# Designing a minibinder for an Aspergillus enzyme

The target is a putative gamma-glutamylcyclotransferase from Aspergillus.

Target sequence: MVRSLIRAAENPPDLTTPYRPSFRDVLYFFYGTLMDPKTLAHVLGRSDTPELRRCCIFAHKIMLWGEYPALVEGPLEQTVHGVVGKIKSAKEVGRLVSYETDVYRVDGCTVWFDDGSSSYAETFVWCDDVSLLRDGSFDLRDWLLKRKELEIQEGK

Starting binder: NRAQEESLYAMLRGHRDTKLVRKILEAFESGDEEEEERALKVLKRNFPGLSDDEIRRVVEEFIEENQ

The predicted pose of the binder on its target:
Amino acid sequence: MVRSLIRAAENPPDLTTPYRPSFRDVLYFFYGTLMDPKTLAHVLGRSDTPELRRCCIFAHKIMLWGEYPALVEGPLEQTVHGVVGKIKSAKEVGRLVSYETDVYRVDGCTVWFDDGSSSYAETFVWCDDVSLLRDGSFDLRDWLLKRKELEIQEGK
Amino acid sequence: NRAQEESLYAMLRGHRDTKLVRKILEAFESGDEEEEERALKVLKRNFPGLSDDEIRRVVEEFIEENQ
């Protein structure tokens, strides 16, 4: 798993290469800033609001990198709540990777829905020095208020 | 019951490379009773129609078939 992510980071998808028609749609699990549909739509380059479905994952926990959540390994029974959305092109994956930067890597996960069903998904896990992280909780509402203020300052 | 057994097996097969499934399989393979109990609690939360014995049987069958 780690070796595959390292090779992907060393040979990232070329965002300028034409999208191949064989791309398979894939679910992504979001637990931080991209849980906001407006933020996600903007990052993906979509004009419509992405459909998001509530779920959780196990064996992970949240830590903080500054104001951002970072997903790390946790005890088997530990849960992280979030949402999944369907990613429909390699271009969209490239935009997600660019938004998260190289301190995160894509990793596979199992998401569990309220109705008891499960699905395979991808998610972003922390892949830099864990000493950069601190304990804490992420507050999406607080982050959105701060982002709104920044957008006003930048003419958005 | 049988539908949930089939769903559990399909999850183990389809998600084998995820952190969750790796930890579950390691718990049952290691014989660590405490980790196995944690794995059972996680699986029962999402497969409530399965008993502990049914879950163990499905996981052990998967391990045996996918060595």
């Amino acid at each position: 798993m780690v070796r595959s992510l390292i090779r992907a980071a060393e040979n990232p998808p070329d965002l300028t290469t034409p999208y191949r028609p064989s791309f398979r749609d894939v679910l992504y699990f979001f637990y931080g800033t991209l849980m906001d549909p407006k933020t996600l739509a903007h990052v993906l380059g979509r004009s419509d609001t992405p459909e998001l479905r509530r779920c959780c994952i196990f064996a992970h926990k949240i830590m903080l990198w500054g104001e951002y959540p970072a997903l790390v390994e946790g005890p088997l029974e530990q849960t992280v709540h979030g949402v999944v959305g369907k990613i429909k092109s390699a271009k969209e994956v490239g935009r997600l990777v660019s938004y998260e930067t190289d301190v995160y890597r894509v990793d596979g996960c199992t998401v569990w829905f309220d109705d008891g069903s499960s699905s395979y998904a991808e998610t972003f896990v922390w892949c830099d020095d864990v000493s950069l992280l601190r304990d804490g909780s992420f507050d999406l509402r607080d982050w959105l208020l701060k982002r709104k203020e920044l957008e006003i300052q930048e003419g958005k | 019951n049988r539908a949930q057994e089939e769903s559990l097996y399909a999850m183990l097969r389809g998600h084998r490379d995820t952190k969750l499934v790796r930890k579950i399989l390691e718990a049952f393979e290691s014989g660590d009773e405490e980790e196995e109990e944690r794995a059972l609690k996680v699986l029962k939360r999402n497969f409530p129609g399965l008993s502990d014995d049914e879950i163990r049987r499905v996981v052990e069958e998967f391990i045996e078939e996918n060595q």

Nothing here is measured in a lab: every structure and every outcome is a computed prediction.

## The binder's first and third helices

Asn46, in the binder's third helix, has no known partner, because the starting design cannot be placed reliably on the target. How does Asn46Arg alter predicted recognition? It is about unchanged. The placement stays uncertain, and we keep the starting design.

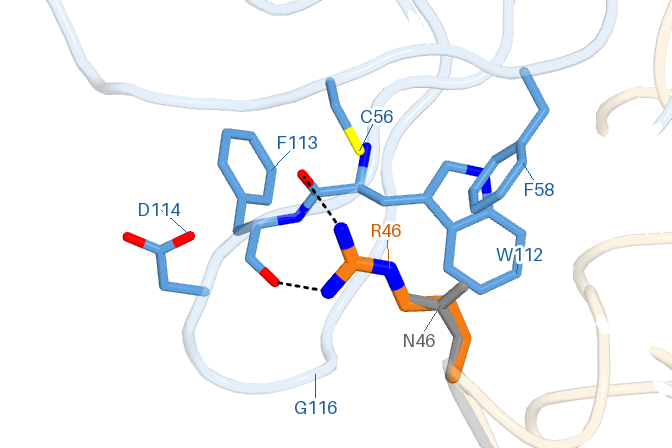
Asn46Arg near target Phe58, Trp112 and Asp114, with the old binder overlaid on the new pose; the old side chain is gray, the new one orange and the target's residues blue. The close-ups each come from a single predicted structure, whose polar contacts are dashed; the text follows the consensus of the predictions, so the two can differ.

Binder His15, in the first helix, likewise has no dependable contacts. Does His15Trp hurt or help predicted binding? It hurts. With neither version clearly docked, contacts cannot tell us why.

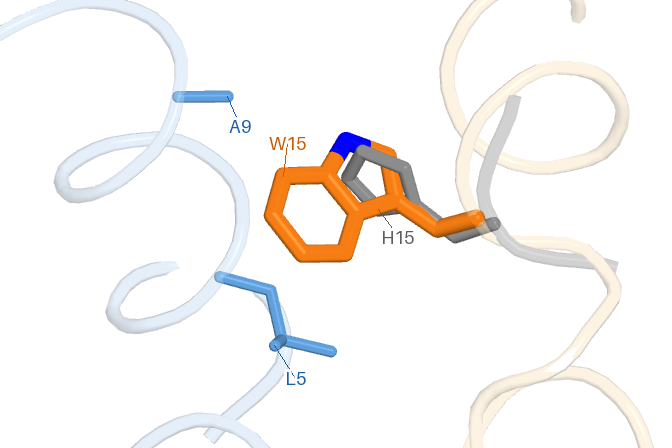
His15Trp near target Leu5 and Ala9, with the old binder overlaid on the new pose.

What does Glu35Ile, which swaps a charge for a hydrophobic group in the third helix, do to predicted binding? Nothing notable. The binder still finds no definite position.

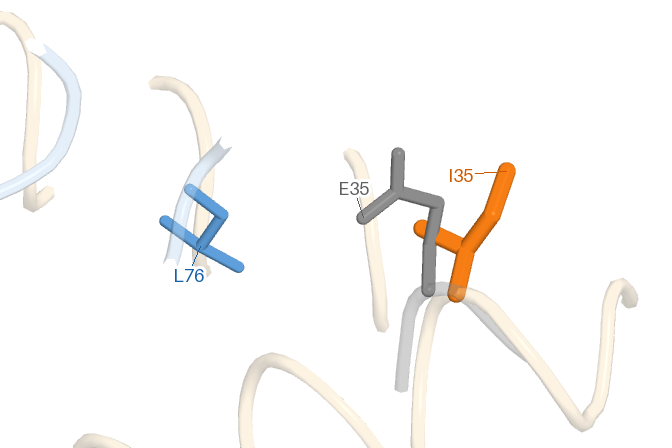
Glu35Ile near target Leu76.

Imagine the starting design with only His15Phe. How would its predicted affinity compare? It is lower. This ring is smaller than tryptophan's, but the pose remains unresolved.

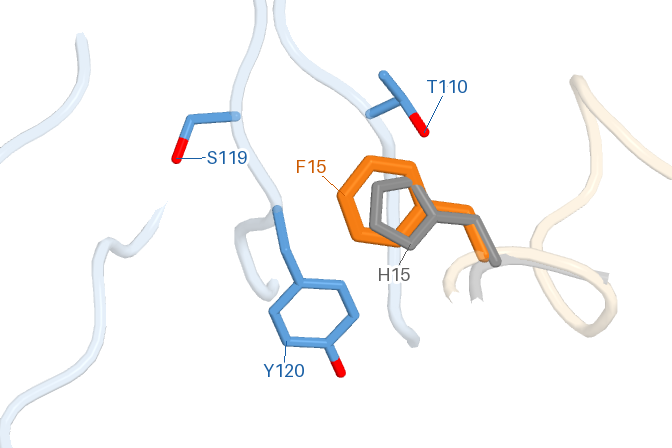
His15Phe near target Thr110 and Tyr120, with the old binder overlaid on the new pose.

Is predicted binding better after His15Tyr, which offers a ring with a hydroxyl? No, it is worse, and the docking is still doubtful. The pattern suggests that position 15 tolerates large aromatics poorly.

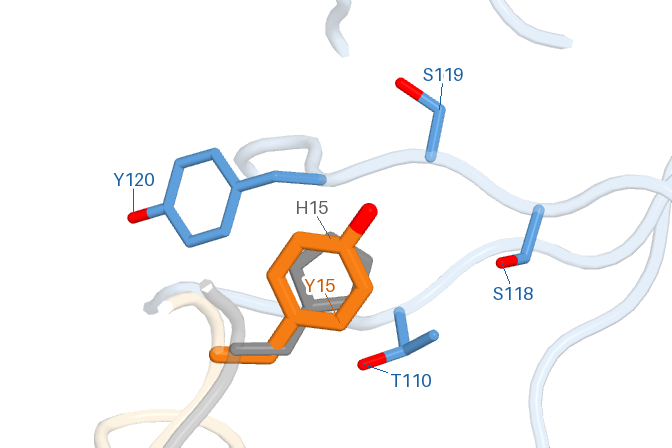
His15Tyr near target Thr110, Ser119 and Tyr120.

What is the verdict on Met11Asn, one turn earlier in the same helix? Unfavorable: weaker predicted binding. Losing a hydrophobic side chain may matter, but no trustworthy contacts support that guess.

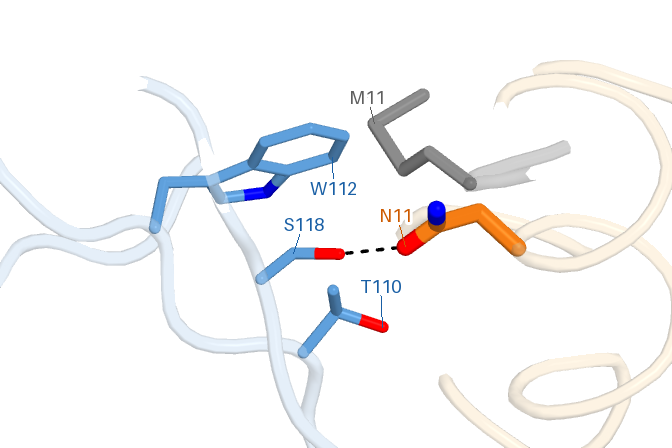
Met11Asn near target Thr110, Trp112 and Ser118.

How does Val42Tyr, a larger side chain in the third helix, alter predicted recognition? It worsens it. The geometry is too uncertain to give a cause, and the starting design remains the best design so far.

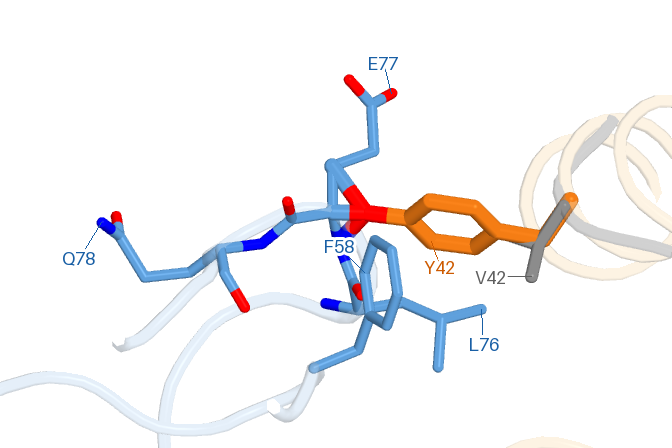
Val42Tyr near target Phe58, Leu76 and Glu77, with the old binder overlaid on the new pose.

Does His15Asn, which trades the ring for a small amide, hurt or help predicted binding? It helps greatly, and we carry it forward. The binder now takes a defined pose, with Asn15 hydrogen bonding to target Thr110 and resting against Thr110 and Tyr120. A compact polar group probably fits beside this strand, where histidine and the larger rings fit less well.

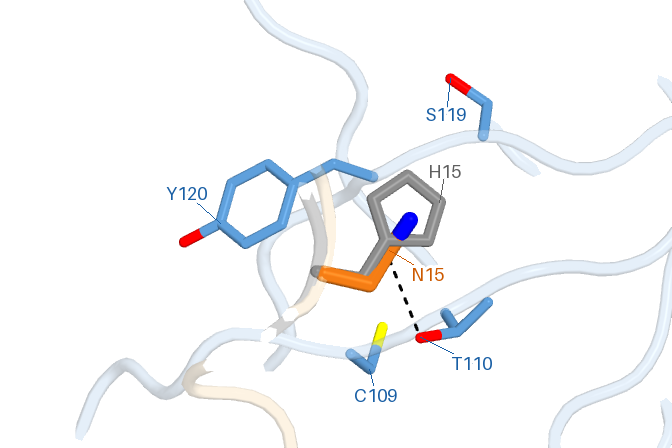
His15Asn near target Thr110 and Tyr120, with the old binder overlaid on the new pose.

## The second helix and its neighbor

Binder Lys23, in the second helix, lies against target Ala59, Glu73 and Leu76 and forms a salt bridge with Glu73. What does Lys23Phe do to predicted binding? It weakens it sharply. The binder adopts a different pose, with Phe23 against target Trp65 and Gly66. Lysine offers a hydrocarbon stem for packing and a charged tip for the glutamate, a combination that likely holds the original pose.

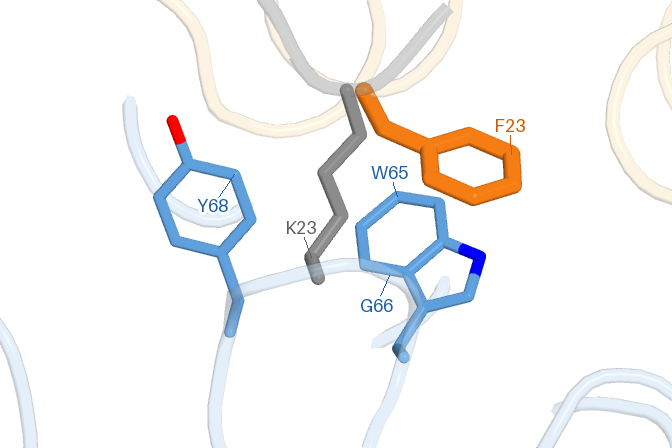
Lys23Phe near target Trp65, Gly66 and Tyr68, with the old binder overlaid on the new pose.

Binder Glu6, early in the first helix, makes no lasting contact with the target. How would a version differing only by Glu6Val compare? Its predicted affinity is roughly unchanged. Valine also stays out of the interface, so the mutation is left behind.

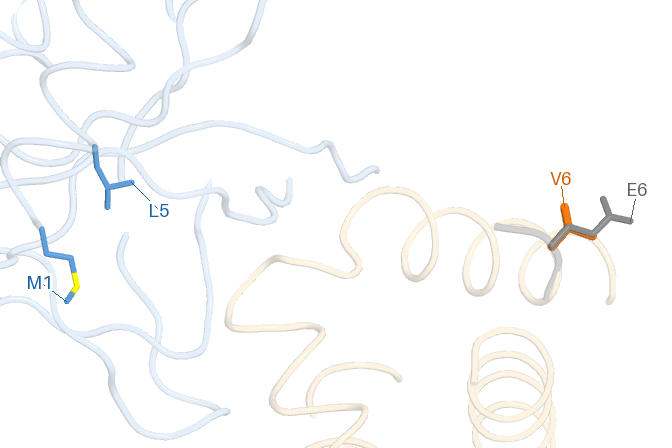
Glu6Val shown with target Met1 and Leu5.

In the best design so far, binder Met11 leans on target Thr110 and Trp112. Is predicted binding better after Met11Arg? No, it is far worse, and the binder loses its defined pose. As with asparagine earlier, a polar group seems a poor substitute for methionine's hydrophobic surface.

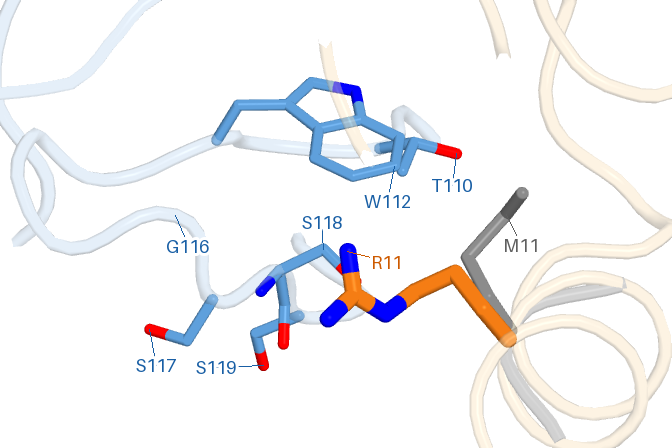
Met11Arg near target Thr110 and Trp112, with the variant overlaid on the earlier design's pose.

## Around the target's Phe58 and Trp112

Binder Asn46 now touches target Trp112. What is the verdict on Asn46Phe? Favorable: stronger predicted binding, so it joins His15Asn. Phe46 keeps Trp112 and also reaches target Phe58 and Gly116. Elsewhere, binder Leu20 gains target Leu76, while binder Met11 loses target Thr110. The ring probably covers this aromatic patch better than an amide can. Arginine brought no gain here, though in a binder that had no settled pose.

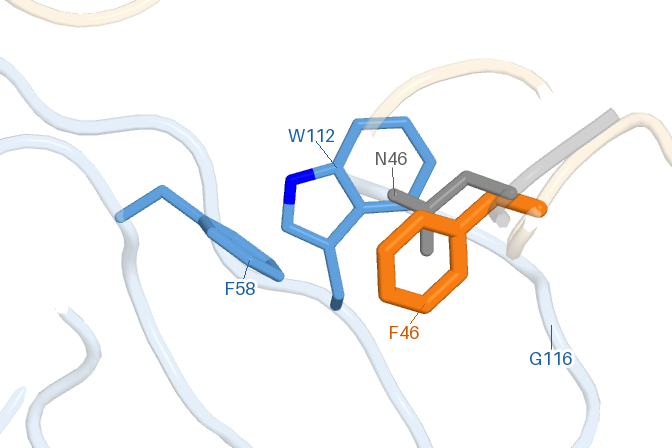
Asn46Phe near target Phe58, Trp112 and Gly116.

Binder Met11 still rests on target Trp112. How does Met11Ile alter predicted recognition? It becomes much worse. Ile11 still touches Trp112, but binder Leu20 loses target Leu76 and binder Phe46 loses target Gly116. These small changes hardly explain so large a drop. Since asparagine, arginine and isoleucine all fare worse, the position may need methionine's slender, flexible shape as well as its hydrophobicity.

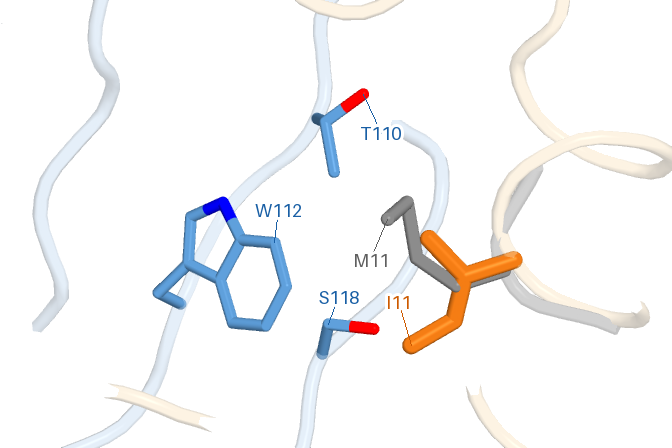
Met11Ile near target Thr110, Trp112 and Ser118.

Binder Leu20, in the second helix, nestles among target Phe58, Leu76, Thr110 and Trp112. Does Leu20Met hurt or help predicted binding? It helps, and this becomes the best design so far. Met20 keeps Phe58, Thr110 and Trp112, while binder Ile24 takes over the contact with Leu76. The gain comes despite a lost salt bridge between binder Arg38 and target Glu77. An unbranched chain may settle more comfortably against the aromatic rings, though the contacts alone do not establish this.

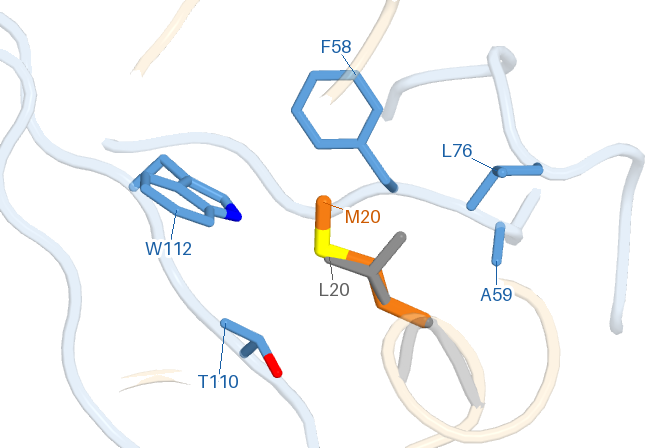
Leu20Met near target Phe58, Leu76, Thr110 and Trp112.

## The loop leading into the second helix

Binder Thr18, in this loop, sits against target Gly108, Cys109 and Tyr120 and hydrogen bonds to target Thr110. What does Thr18Pro do to predicted binding? It weakens it severely. Pro18 makes no consistent contact, and the pose shifts. Binder Asn15 loses target Thr110, hydrogen bond included, and binder Met11 leaves target Trp112.

New contacts do not compensate: binder Arg16 meets target Tyr120, and binder Asp17 touches target Cys109 and hydrogen bonds to the backbone of Thr110. Proline has neither a hydroxyl nor a backbone NH, and it restricts the loop's shape, so it probably disrupts how the loop meets the strand.

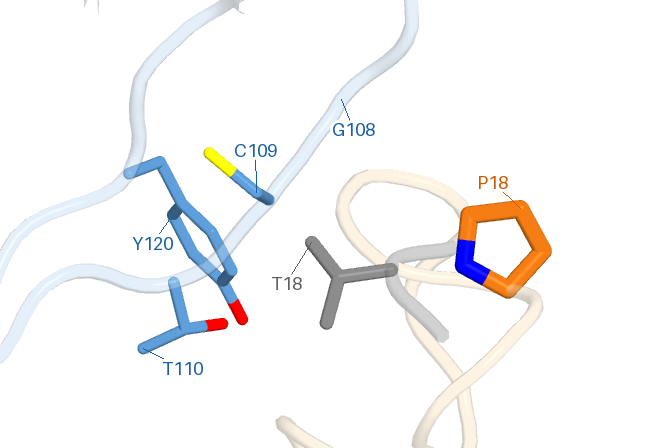
Thr18Pro near target Gly108, Cys109, Thr110 and Tyr120.

Binder Lys19 touches target His60 and Glu73 and forms a salt bridge with target Asp107, but also lies near the positive charge of target Arg105. How would a version with only Lys19Glu compare? Its predicted affinity is about the same. Glu19 touches target Ala59, His60 and Glu73, losing the salt bridge and sitting near Glu73's negative charge. This mixed patch seems to suit neither charge especially well, and Lys19 stays.

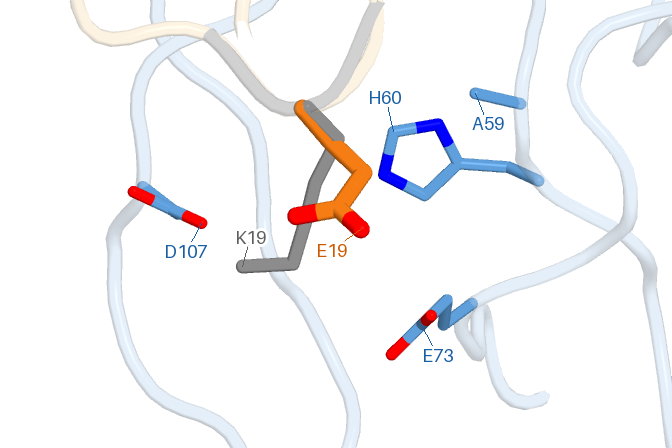
Lys19Glu near target Ala59, His60, Glu73 and Asp107.

## What the target wants from a binder

The best design overall carries His15Asn, Asn46Phe and Leu20Met. It is predicted to bind far better than the starting design, with a confidently modelled interface.

Final binder: NRAQEESLYAMLRGNRDTKMVRKILEAFESGDEEEEERALKVLKRFFPGLSDDEIRRVVEEFIEENQ

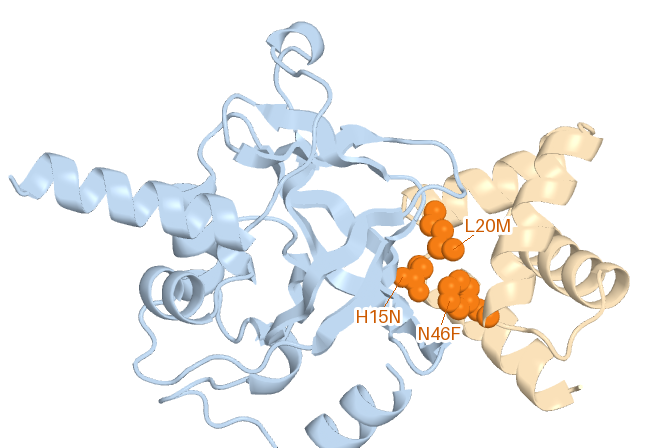
The final complex, with the target pale blue, the binder pale orange and the side chains that differ from the start as orange spheres.

The predictions favor hydrophobic cover for the target's Phe58 and Trp112. Binder Met20 and Phe46 reach both rings, and binder Met11 adds to the packing on Trp112. Binder Ile24, Val42, Arg45 and Phe47 extend the contact across these rings and target Leu76.

Beside that patch, the predictions favor small polar side chains, binder Asn15 and Thr18, that hydrogen bond to target Thr110 and rest against target Tyr120. They also favor a long, positive side chain at binder position 23 to pair with target Glu73. Binder positions 6 and 19 tolerate the mutations tried, as does 35 in the starting design.

The predictions argue against aromatic rings at binder positions 15 and 23, proline at 18, and polar, charged or branched replacements for Met11. Tyrosine at 42 also fares worse, although it is tested only in the starting design.